# Designing a minibinder against a MobA-like NTP transferase domain

The target is a MobA-like NTP transferase domain-containing protein from Myxococcia.

Target sequence: MGTSAGTSADVSSDILAGIFVGGASRRMGGHAKGLLRVPGTDERILERLVRLSREQGFTPVLVGDARPYQELSLGVPAIADAEGFRGPLAGLAALLEAAGSKGSLAVACDMPFVSPEALERLSAFAPGASIVAPRRGPDAPWEPLFARYSAPAVLPILRAAAADGVRSFQGLFKRVGPTELPLDAEVTAALEDWDSPADLRG

Starting binder: QSRMYRVMLFVLDQARRTRYANREELERTWKSLRRLIDFFAENHFSEEERRELYRRLDEFYEASKEELARR

Structure prediction before any mutation:
Amino acid sequence: MGTSAGTSADVSSDILAGIFVGGASRRMGGHAKGLLRVPGTDERILERLVRLSREQGFTPVLVGDARPYQELSLGVPAIADAEGFRGPLAGLAALLEAAGSKGSLAVACDMPFVSPEALERLSAFAPGASIVAPRRGPDAPWEPLFARYSAPAVLPILRAAAADGVRSFQGLFKRVGPTELPLDAEVTAALEDWDSPADLRG
Amino acid sequence: QSRMYRVMLFVLDQARRTRYANREELERTWKSLRRLIDFFAENHFSEEERRELYRRLDEFYEASKEELARR
């Protein structure tokens, strides 16, 4: 019995949920934001995101420098930034390389208000789209760390973009043309910013 | 060896060193690790690497069950 064909009933097993843990928070004095507790609970944001990913049937991984989170014992692999990339796209490249022929989600580790419903909408909306992402308005930048990426569709474009000197998510998105995830109540809540004192009060 | 194979060896080693609170926690961890191996197998592991990862998964599971039973 060497085959994994027995997982055919679990459609969500085809999605790699990349939780981005790189970069210190400038507002928090360089503290790892995923260690902050979800308002009103004892659960840390990163712990919650891993738990929610598993509950949705996704395969969670950490993307970036996971050393600040070693003591949480989450039981998930950590994927380092891809060689040959510079800046914020290096983590995405690593995620897409790991995803292979499968889909992936990119979720920032500082999103305390992400719900199971928001993850379900992100994972299910517009099957077949190369990128699914929301934005907070027609003039707002895309939200690349609450987004779904088709690795087969996006990785070749990402490599070509990097070769052309593109280093930003917005530059990548300009080349691909994302499909917009509608802002309903759950998606809007997921995008609430941790950065303000009002967010801390709940 | 692929990068993902080395990553999975590390994850399985950490799982074997972990003390589980109860059987439910162990079963959830085993299921999660099995899903990880299954997920990456198509694109990242040779047949030899697959066999070794599943062998280590079995060892982790049996050793942890024995440890829980001794409590």
């Amino acid at each position: 019995m060497g085959t994994s064909a027995g997982t055919s009933a679990d459609v969500s097993s085809d999605i790699l949920a990349g939780i981005f843990v790189g970069g210190a928070s400038r507002r928090m004095g360089g503290h790892a934001k995923g260690l902050l507790r979800v308002p009103g609970t004892d659960e840390r944001i990163l712990e919650r995101l891993v738990r929610l990913s598993r509950e949705q049937g996704f395969t969670p991984v950490l993307v970036g420098d996971a050393r600040p989170y070693q003591e949480l014992s989450l039981g998930v692999p950590a994927i380092a930034d891809a060689e040959g990339f510079r800046g914020p796209l290096a983590g995405l490249a690593a995620l897409l390389e790991a995803a292979g022929s499968k889909g992936s989600l990119a979720v920032a580790c500082d999103m305390p208000f992400v719900s199971p419903e928001a993850l379900e909408r992100l994972s299910a909306f517009a099957p077949g789209a190369s990128i699914v992402a929301p934005r907070r308005g027609p003039d707002a930048p895309w939200e690349p760390l609450f987004a779904r990426y088709s690795a087969p569709a996006v990785l070749p474009i990402l490599r070509a973009a990097a070769a052309d000197g593109v280093r930003s998510f917005q530059g990548l998105f300009k080349r691909v043309g994302p499909t917009e995830l509608p802002l309903d109540a759950e998606v809007t809540a997921a995008l609430e910013d941790w950065d303000s004192p009002a967010d801390l009060r709940g | 060896q692929s990068r993902m194979y080395r990553v999975m060896l590390f994850v399985l080693d950490q799982a074997r060193r972990t003390r589980y609170a109860n059987r439910e926690e162990l079963e959830r961890t085993w299921k999660s690790l099995r899903r990880l191996i299954d997920f990456f197998a198509e694109n990242h592991f040779s047949e030899e690497e697959r066999r070794e990862l599943y062998r280590r998964l079995d060892e982790f599971y049996e050793a942890s069950k024995e440890e829980l039973a001794r409590r």

All structures and changes in binding described here are computational predictions, and none has been checked by measurement.

## Round 1: R3→V and F39→Y

Binder R3, in helix 1, grazes target A80 and D81. F39, in helix 2, packs against target D14, I15, L16, T59 and K102, with a backbone hydrogen bond to K102.

The variant ranks far worse and has no reliable pose. The snug site around F39 may not accept an added hydroxyl, but R3→V could also be responsible.

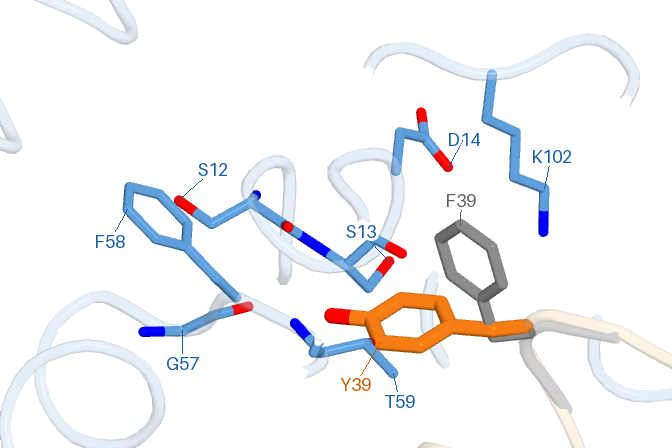
F39→Y overlaid on the parent pose near target D14, T59 and K102, with the old side chain gray, the new one orange and target residues blue. These views use one predicted model apiece and draw its polar contacts as dashes; the discussion ignores those that don't recur across predictions.

## Round 2: S32→K, R35→Q and L36→M

Along binder helix 2, S32 hydrogen-bonds to target R54, R35 brushes R54 and G57, and L36 rests on T59 and P77.

Predicted binding is sharply reduced, and the model cannot place the binder with confidence. Lysine may be repelled by target R54, though its effect is not isolated.

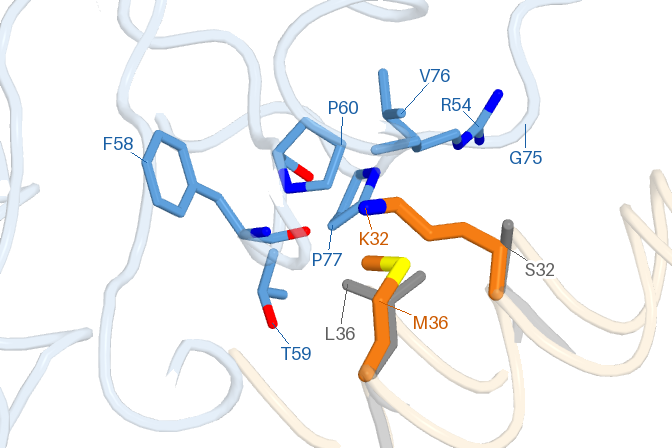
L36→M and S32→K overlaid on the parent pose near target R54, T59 and P77.

## Round 3: T29→M

Binder T29, in helix 2, has no consistent contact with the target.

Predicted binding is improved, and this becomes the parent sequence. M29 packs on target G75, probably because its long nonpolar side chain can reach the exposed loop backbone. Binder V11 also gains G75, S32 packs on target R54, and R35 hydrogen-bonds to the G57 backbone, while N43 loses its bond to target S101.

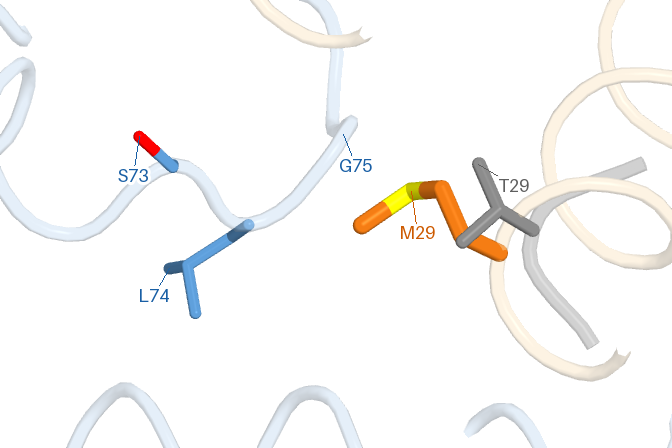
T29→M beside target S73, L74 and G75.

## Round 4: M4→I

Binder M4, in helix 1, lies at the edge of target I79 and A98.

The change is predicted to destabilize the complex severely, leaving no trustworthy pose. Such slight contacts do not explain so large an effect.

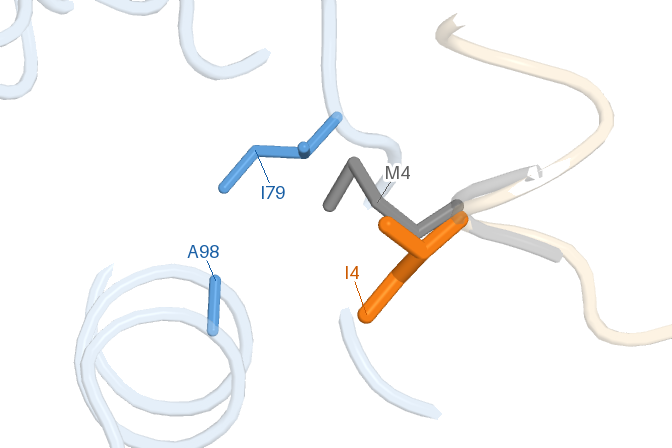
M4→I overlaid on the parent pose near target I79 and A98.

## Round 5: V7→I, M29→S and L36→M

Binder V7 packs on target P77, M29 on G75, and L36 on T59 and P77.

The modelled interaction gets weaker. I7 keeps P77 and M36 adds V76, but S29 no longer holds G75. Binder M8 also loses target P77, and F40 loses V61. Shortening residue 29 plausibly undoes the earlier gain, although the larger residues at 7 and 36 may contribute.

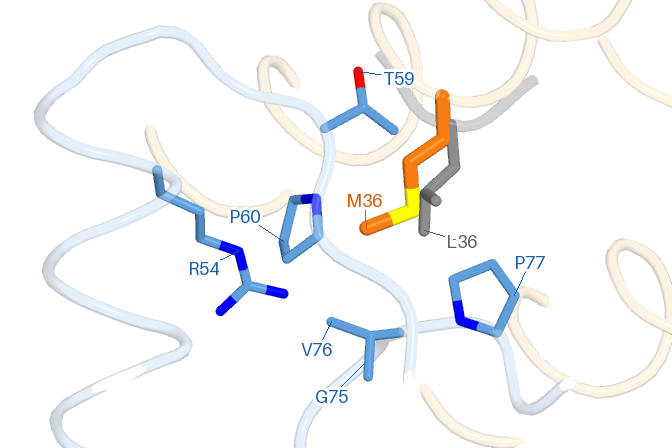
L36→M beside target T59, V76 and P77.

## Round 6: F10→N, M29→N and R35→T

Binder F10 has no lasting target contact. M29 covers target G75, and R35 packs on G57 and hydrogen-bonds to its backbone.

This combination ranks much worse. N10 stays unengaged, N29 only skims G75, and T35 only skims T59. Binder R3 gains a bond to the target A80 backbone, but M8, V11 and S32 lose packing. Weaker coverage of G75 is one possible cause.

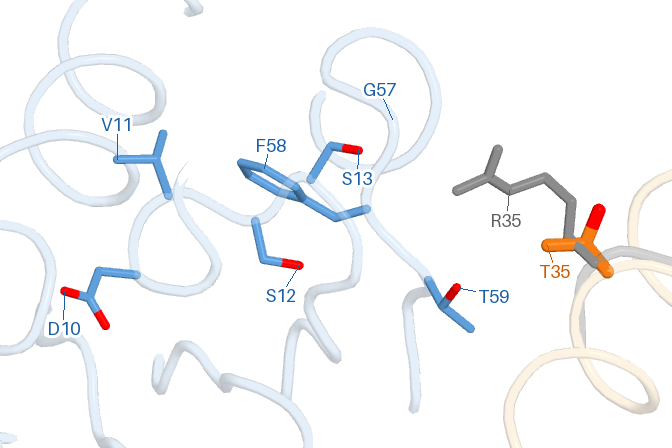
R35→T near target G57, F58 and T59.

## Round 7: D13→E

Binder D13, in helix 1, makes no steady contact with the target.

Predicted binding is essentially unchanged, and the parent sequence stays. E13 is equally unengaged and keeps the same charge, which likely explains the indifference.

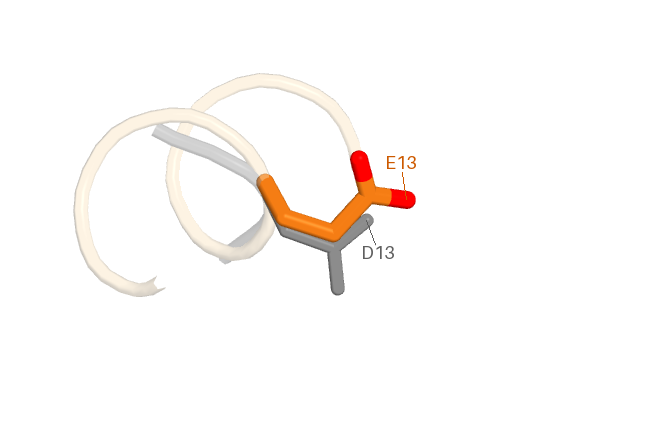
D13→E, with no target residue close enough to draw.

## Round 8: M4→I, M29→L and F40→S

Binder M4 lightly touches target I79 and A98, M29 lies on G75, and F40 packs against L16, V61 and A98.

The variant ranks far worse, with no dependable pose. Serine probably leaves the hydrophobic patch under F40 uncovered, but M4→I alone already had a similar effect on this parent.

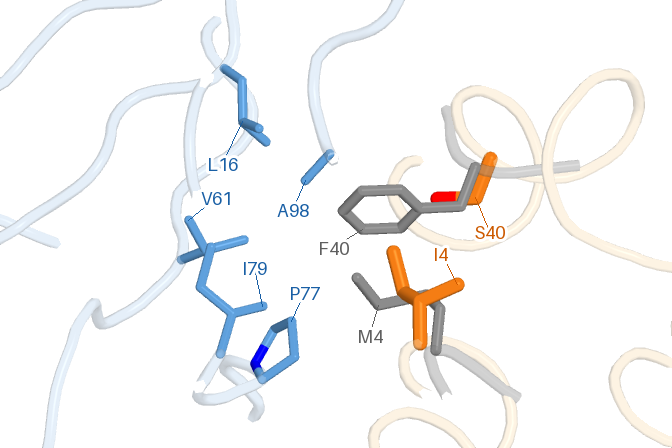
F40→S and M4→I overlaid on the parent pose near target L16, V61, I79 and A98.

## Round 9: L33→A and L36→K

In binder helix 2, L33 grazes target G75, while L36 packs on T59 and P77.

The modelled interaction gets much weaker and the binder's placement becomes uncertain. Burying a lysine charge against P77 may be costly, and trimming L33 could loosen the binder's own packing.

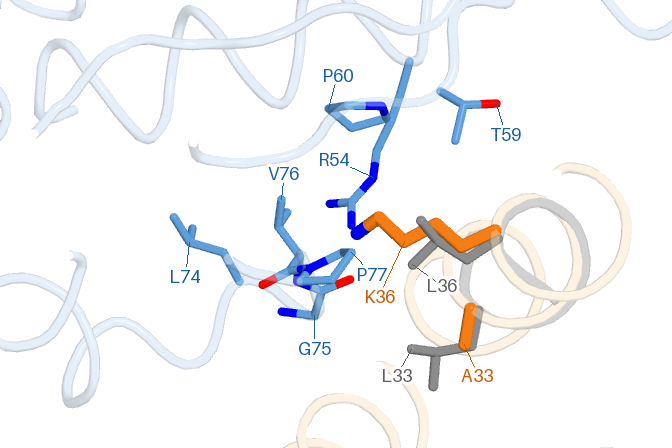
L36→K and L33→A overlaid on the parent pose near target T59, G75 and P77.

## Round 10: R3→T

Binder R3 makes only marginal contact with target A80 and D81.

Predicted binding is greatly reduced, and no convincing pose emerges. The contacts explain little. Threonine, like the valine in round 1, is β-branched and may unsettle the start of helix 1.

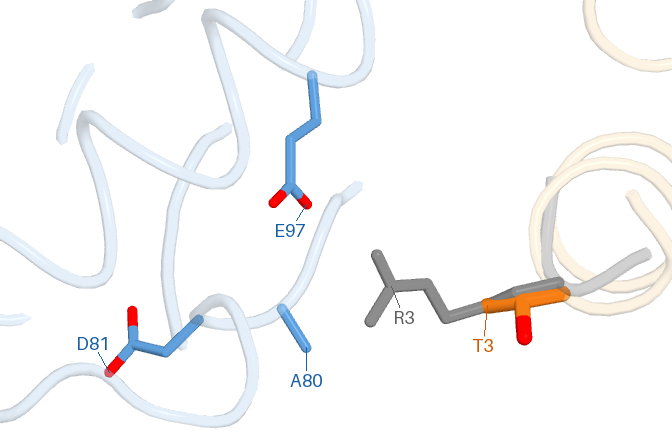
R3→T overlaid on the parent pose near target A80, D81 and E97.

## Round 11: N43→D

Binder N43, in helix 2, sits loosely beside target loop residues G100 and S101.

The change is predicted to stabilize the complex and joins the parent sequence. D43 packs on both residues, hydrogen-bonds to the S101 side chain and backbone, and forms a salt bridge with K102. Asparagine and aspartate are similar in shape, so the charge is the likely advantage. Binder M4 gains target I79 and H44 bonds to the E97 backbone, while M8, V11 and S32 lose packing.

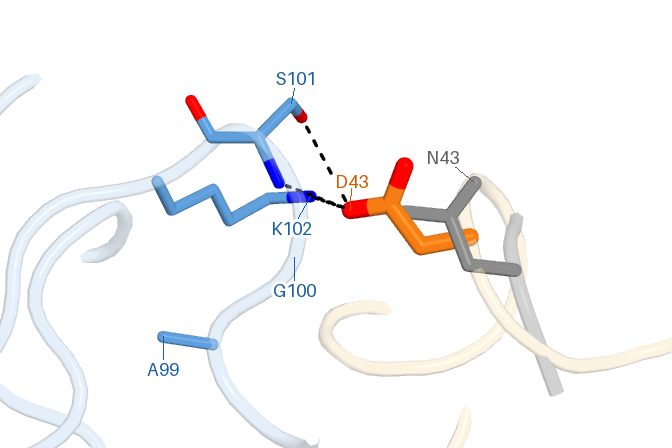
N43→D beside target G100, S101 and K102.

## Round 12: M4→S

Binder M4 now packs on target I79.

The variant ranks far worse and lacks a reliable pose. Serine is probably too small and polar to cover this hydrophobic spot.

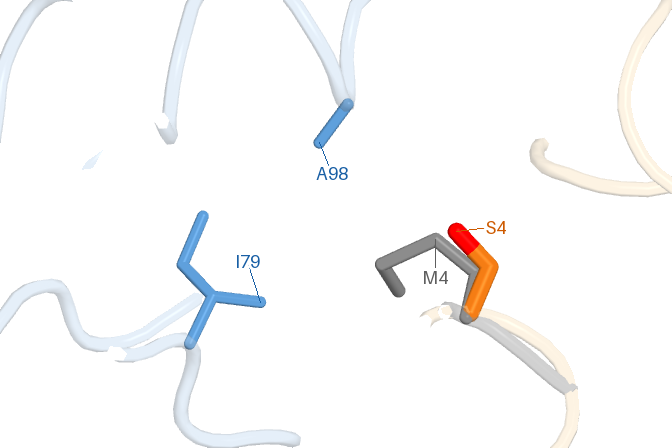
M4→S overlaid on the parent pose near target I79 and A98.

## Round 13: M4→I and S32→Q

Binder M4 rests on target I79, and S32 only just reaches R54.

The modelled interaction gets stronger, and both changes are kept. I4 packs on target A98, while Q32 hydrogen-bonds to R54 and packs against it, plausibly helped by its greater length. Since M4→I ranked far worse in round 4, its effect may depend on Q32 or D43. Neither change can be credited alone.

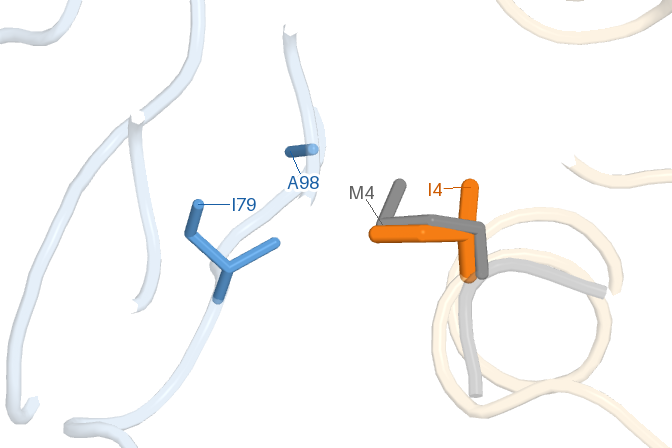
M4→I beside target I79 and A98.

## Round 14: V7→A, L36→S and H44→N

Binder V7 and L36 both pack on target P77. H44 packs on A98 and hydrogen-bonds to the backbones of E97 and A98.

The variant ranks better and becomes the parent sequence. A7 keeps P77, S36 merely brushes T59 and P77, and N44 retains only the A98 bond. Binder I4 shifts from target A98 to P77, L33 packs on G75, and R3 trades backbone bonds to A80 and D81 for packing on A82. Smaller side chains may let the helices settle differently around P77, though no single change is isolated.

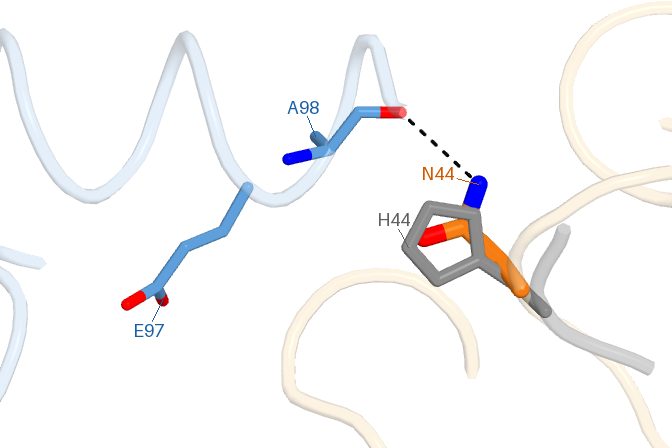
H44→N beside target E97 and A98.

## Round 15: F39→R

Binder F39 still nestles among target D14, I15, L16, T59 and K102.

Predicted binding is strongly reduced, with no credible pose. Arginine removes the aromatic ring and brings a positive charge near K102. Together with round 1, this suggests the site prefers an unsubstituted nonpolar ring.

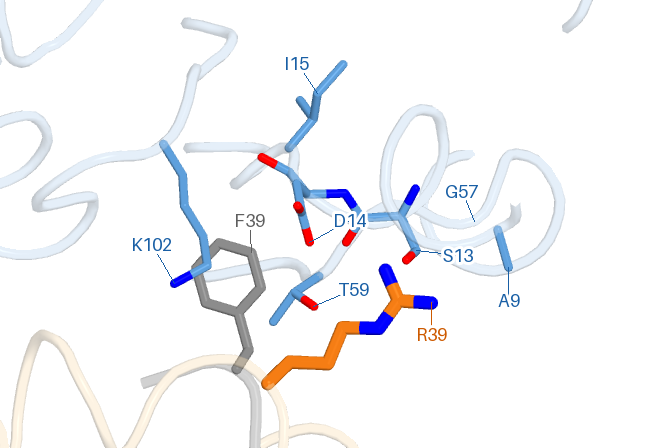
F39→R overlaid on the parent pose near target D14, I15, T59 and K102.

## Round 16: V11→W

Binder V11, in helix 1, packs on target G75 and V76.

The modelled interaction gets much weaker. W11 keeps both contacts and adds P77, but binder L33 loses G75. The bulky ring may wedge helix 2 away from the loop.

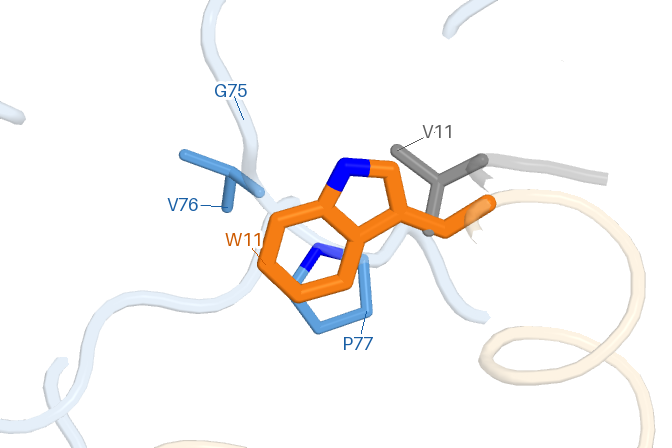
V11→W beside target G75, V76 and P77.

## Round 17: R35→Q

Binder R35 hydrogen-bonds to the backbone of target G57.

The ranking is about the same, so the parent sequence is retained. Q35 has no steady contact, while binder D43 gains packing on target S101. The G57 bond appears dispensable, perhaps because water can replace it.

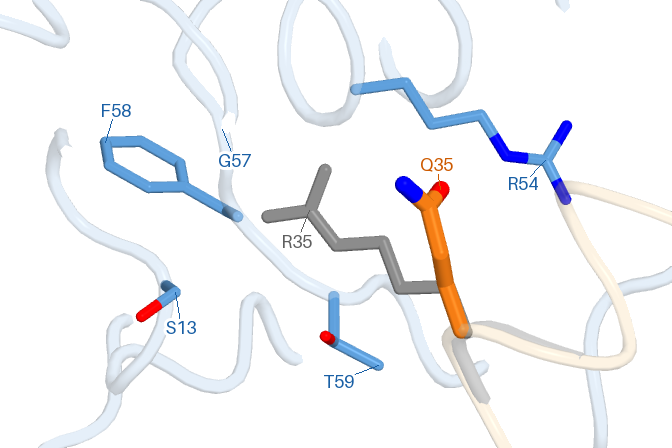
R35→Q near target R54, G57 and T59.

## Round 18: R3→L

Binder R3 packs on target A82 and forms a salt bridge with E97.

Predicted binding is about unchanged, and the change is not carried forward. L3 only skims target I79 through A82, and A94. The salt bridge thus seems optional here. Leucine suits helices better than valine or threonine, which may explain the contrast with earlier rounds, although the parent also differs.

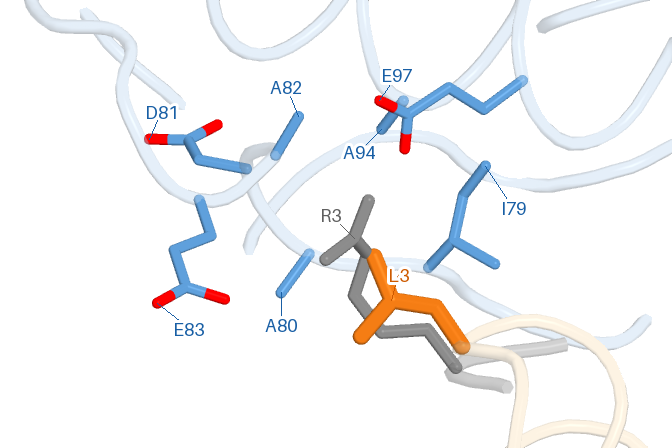
R3→L near target A80, D81, A82 and E97.

## What the predictions favor

The best design comes from round 14 and ranks far better than the start, with a confidently predicted interface. It carries M4→I, V7→A, T29→M, S32→Q, L36→S, N43→D and H44→N.

Final binder: QSRIYRAMLFVLDQARRTRYANREELERMWKQLRRSIDFFAEDNFSEEERRELYRRLDEFYEASKEELARR

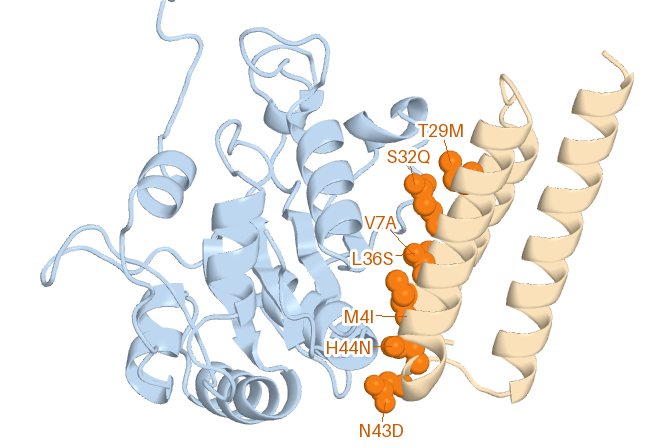
The final complex, with the target pale blue, the binder pale orange and side chains that differ from the start as orange spheres.

The predictions favor phenylalanine at binder 39, among target D14, I15, L16, T59 and K102, with F40 beside it on L16, T59 and A98. Target G75 to P77 suits nonpolar cover from binder I4, A7, M8, V11, M29 and L33, with a long side chain at 29 and a compact one at 11. Small residues at 7 and 36 are supported only in combination with N44.

Around this core, the models favor aspartate at binder 43 for target S101 and K102, with binder E42 also pairing with K102. Neutral hydrogen-bonding residues fit at binder 32, facing target R54, and at 44, facing the A98 backbone.

The predictions argue against arginine at binder 39, tryptophan at 11, serine at 4 and threonine at 3. Lysine at 32 or 36, tyrosine at 39, serine at 40 and short polar residues at 29 are also suspect, though they were tested only alongside other changes.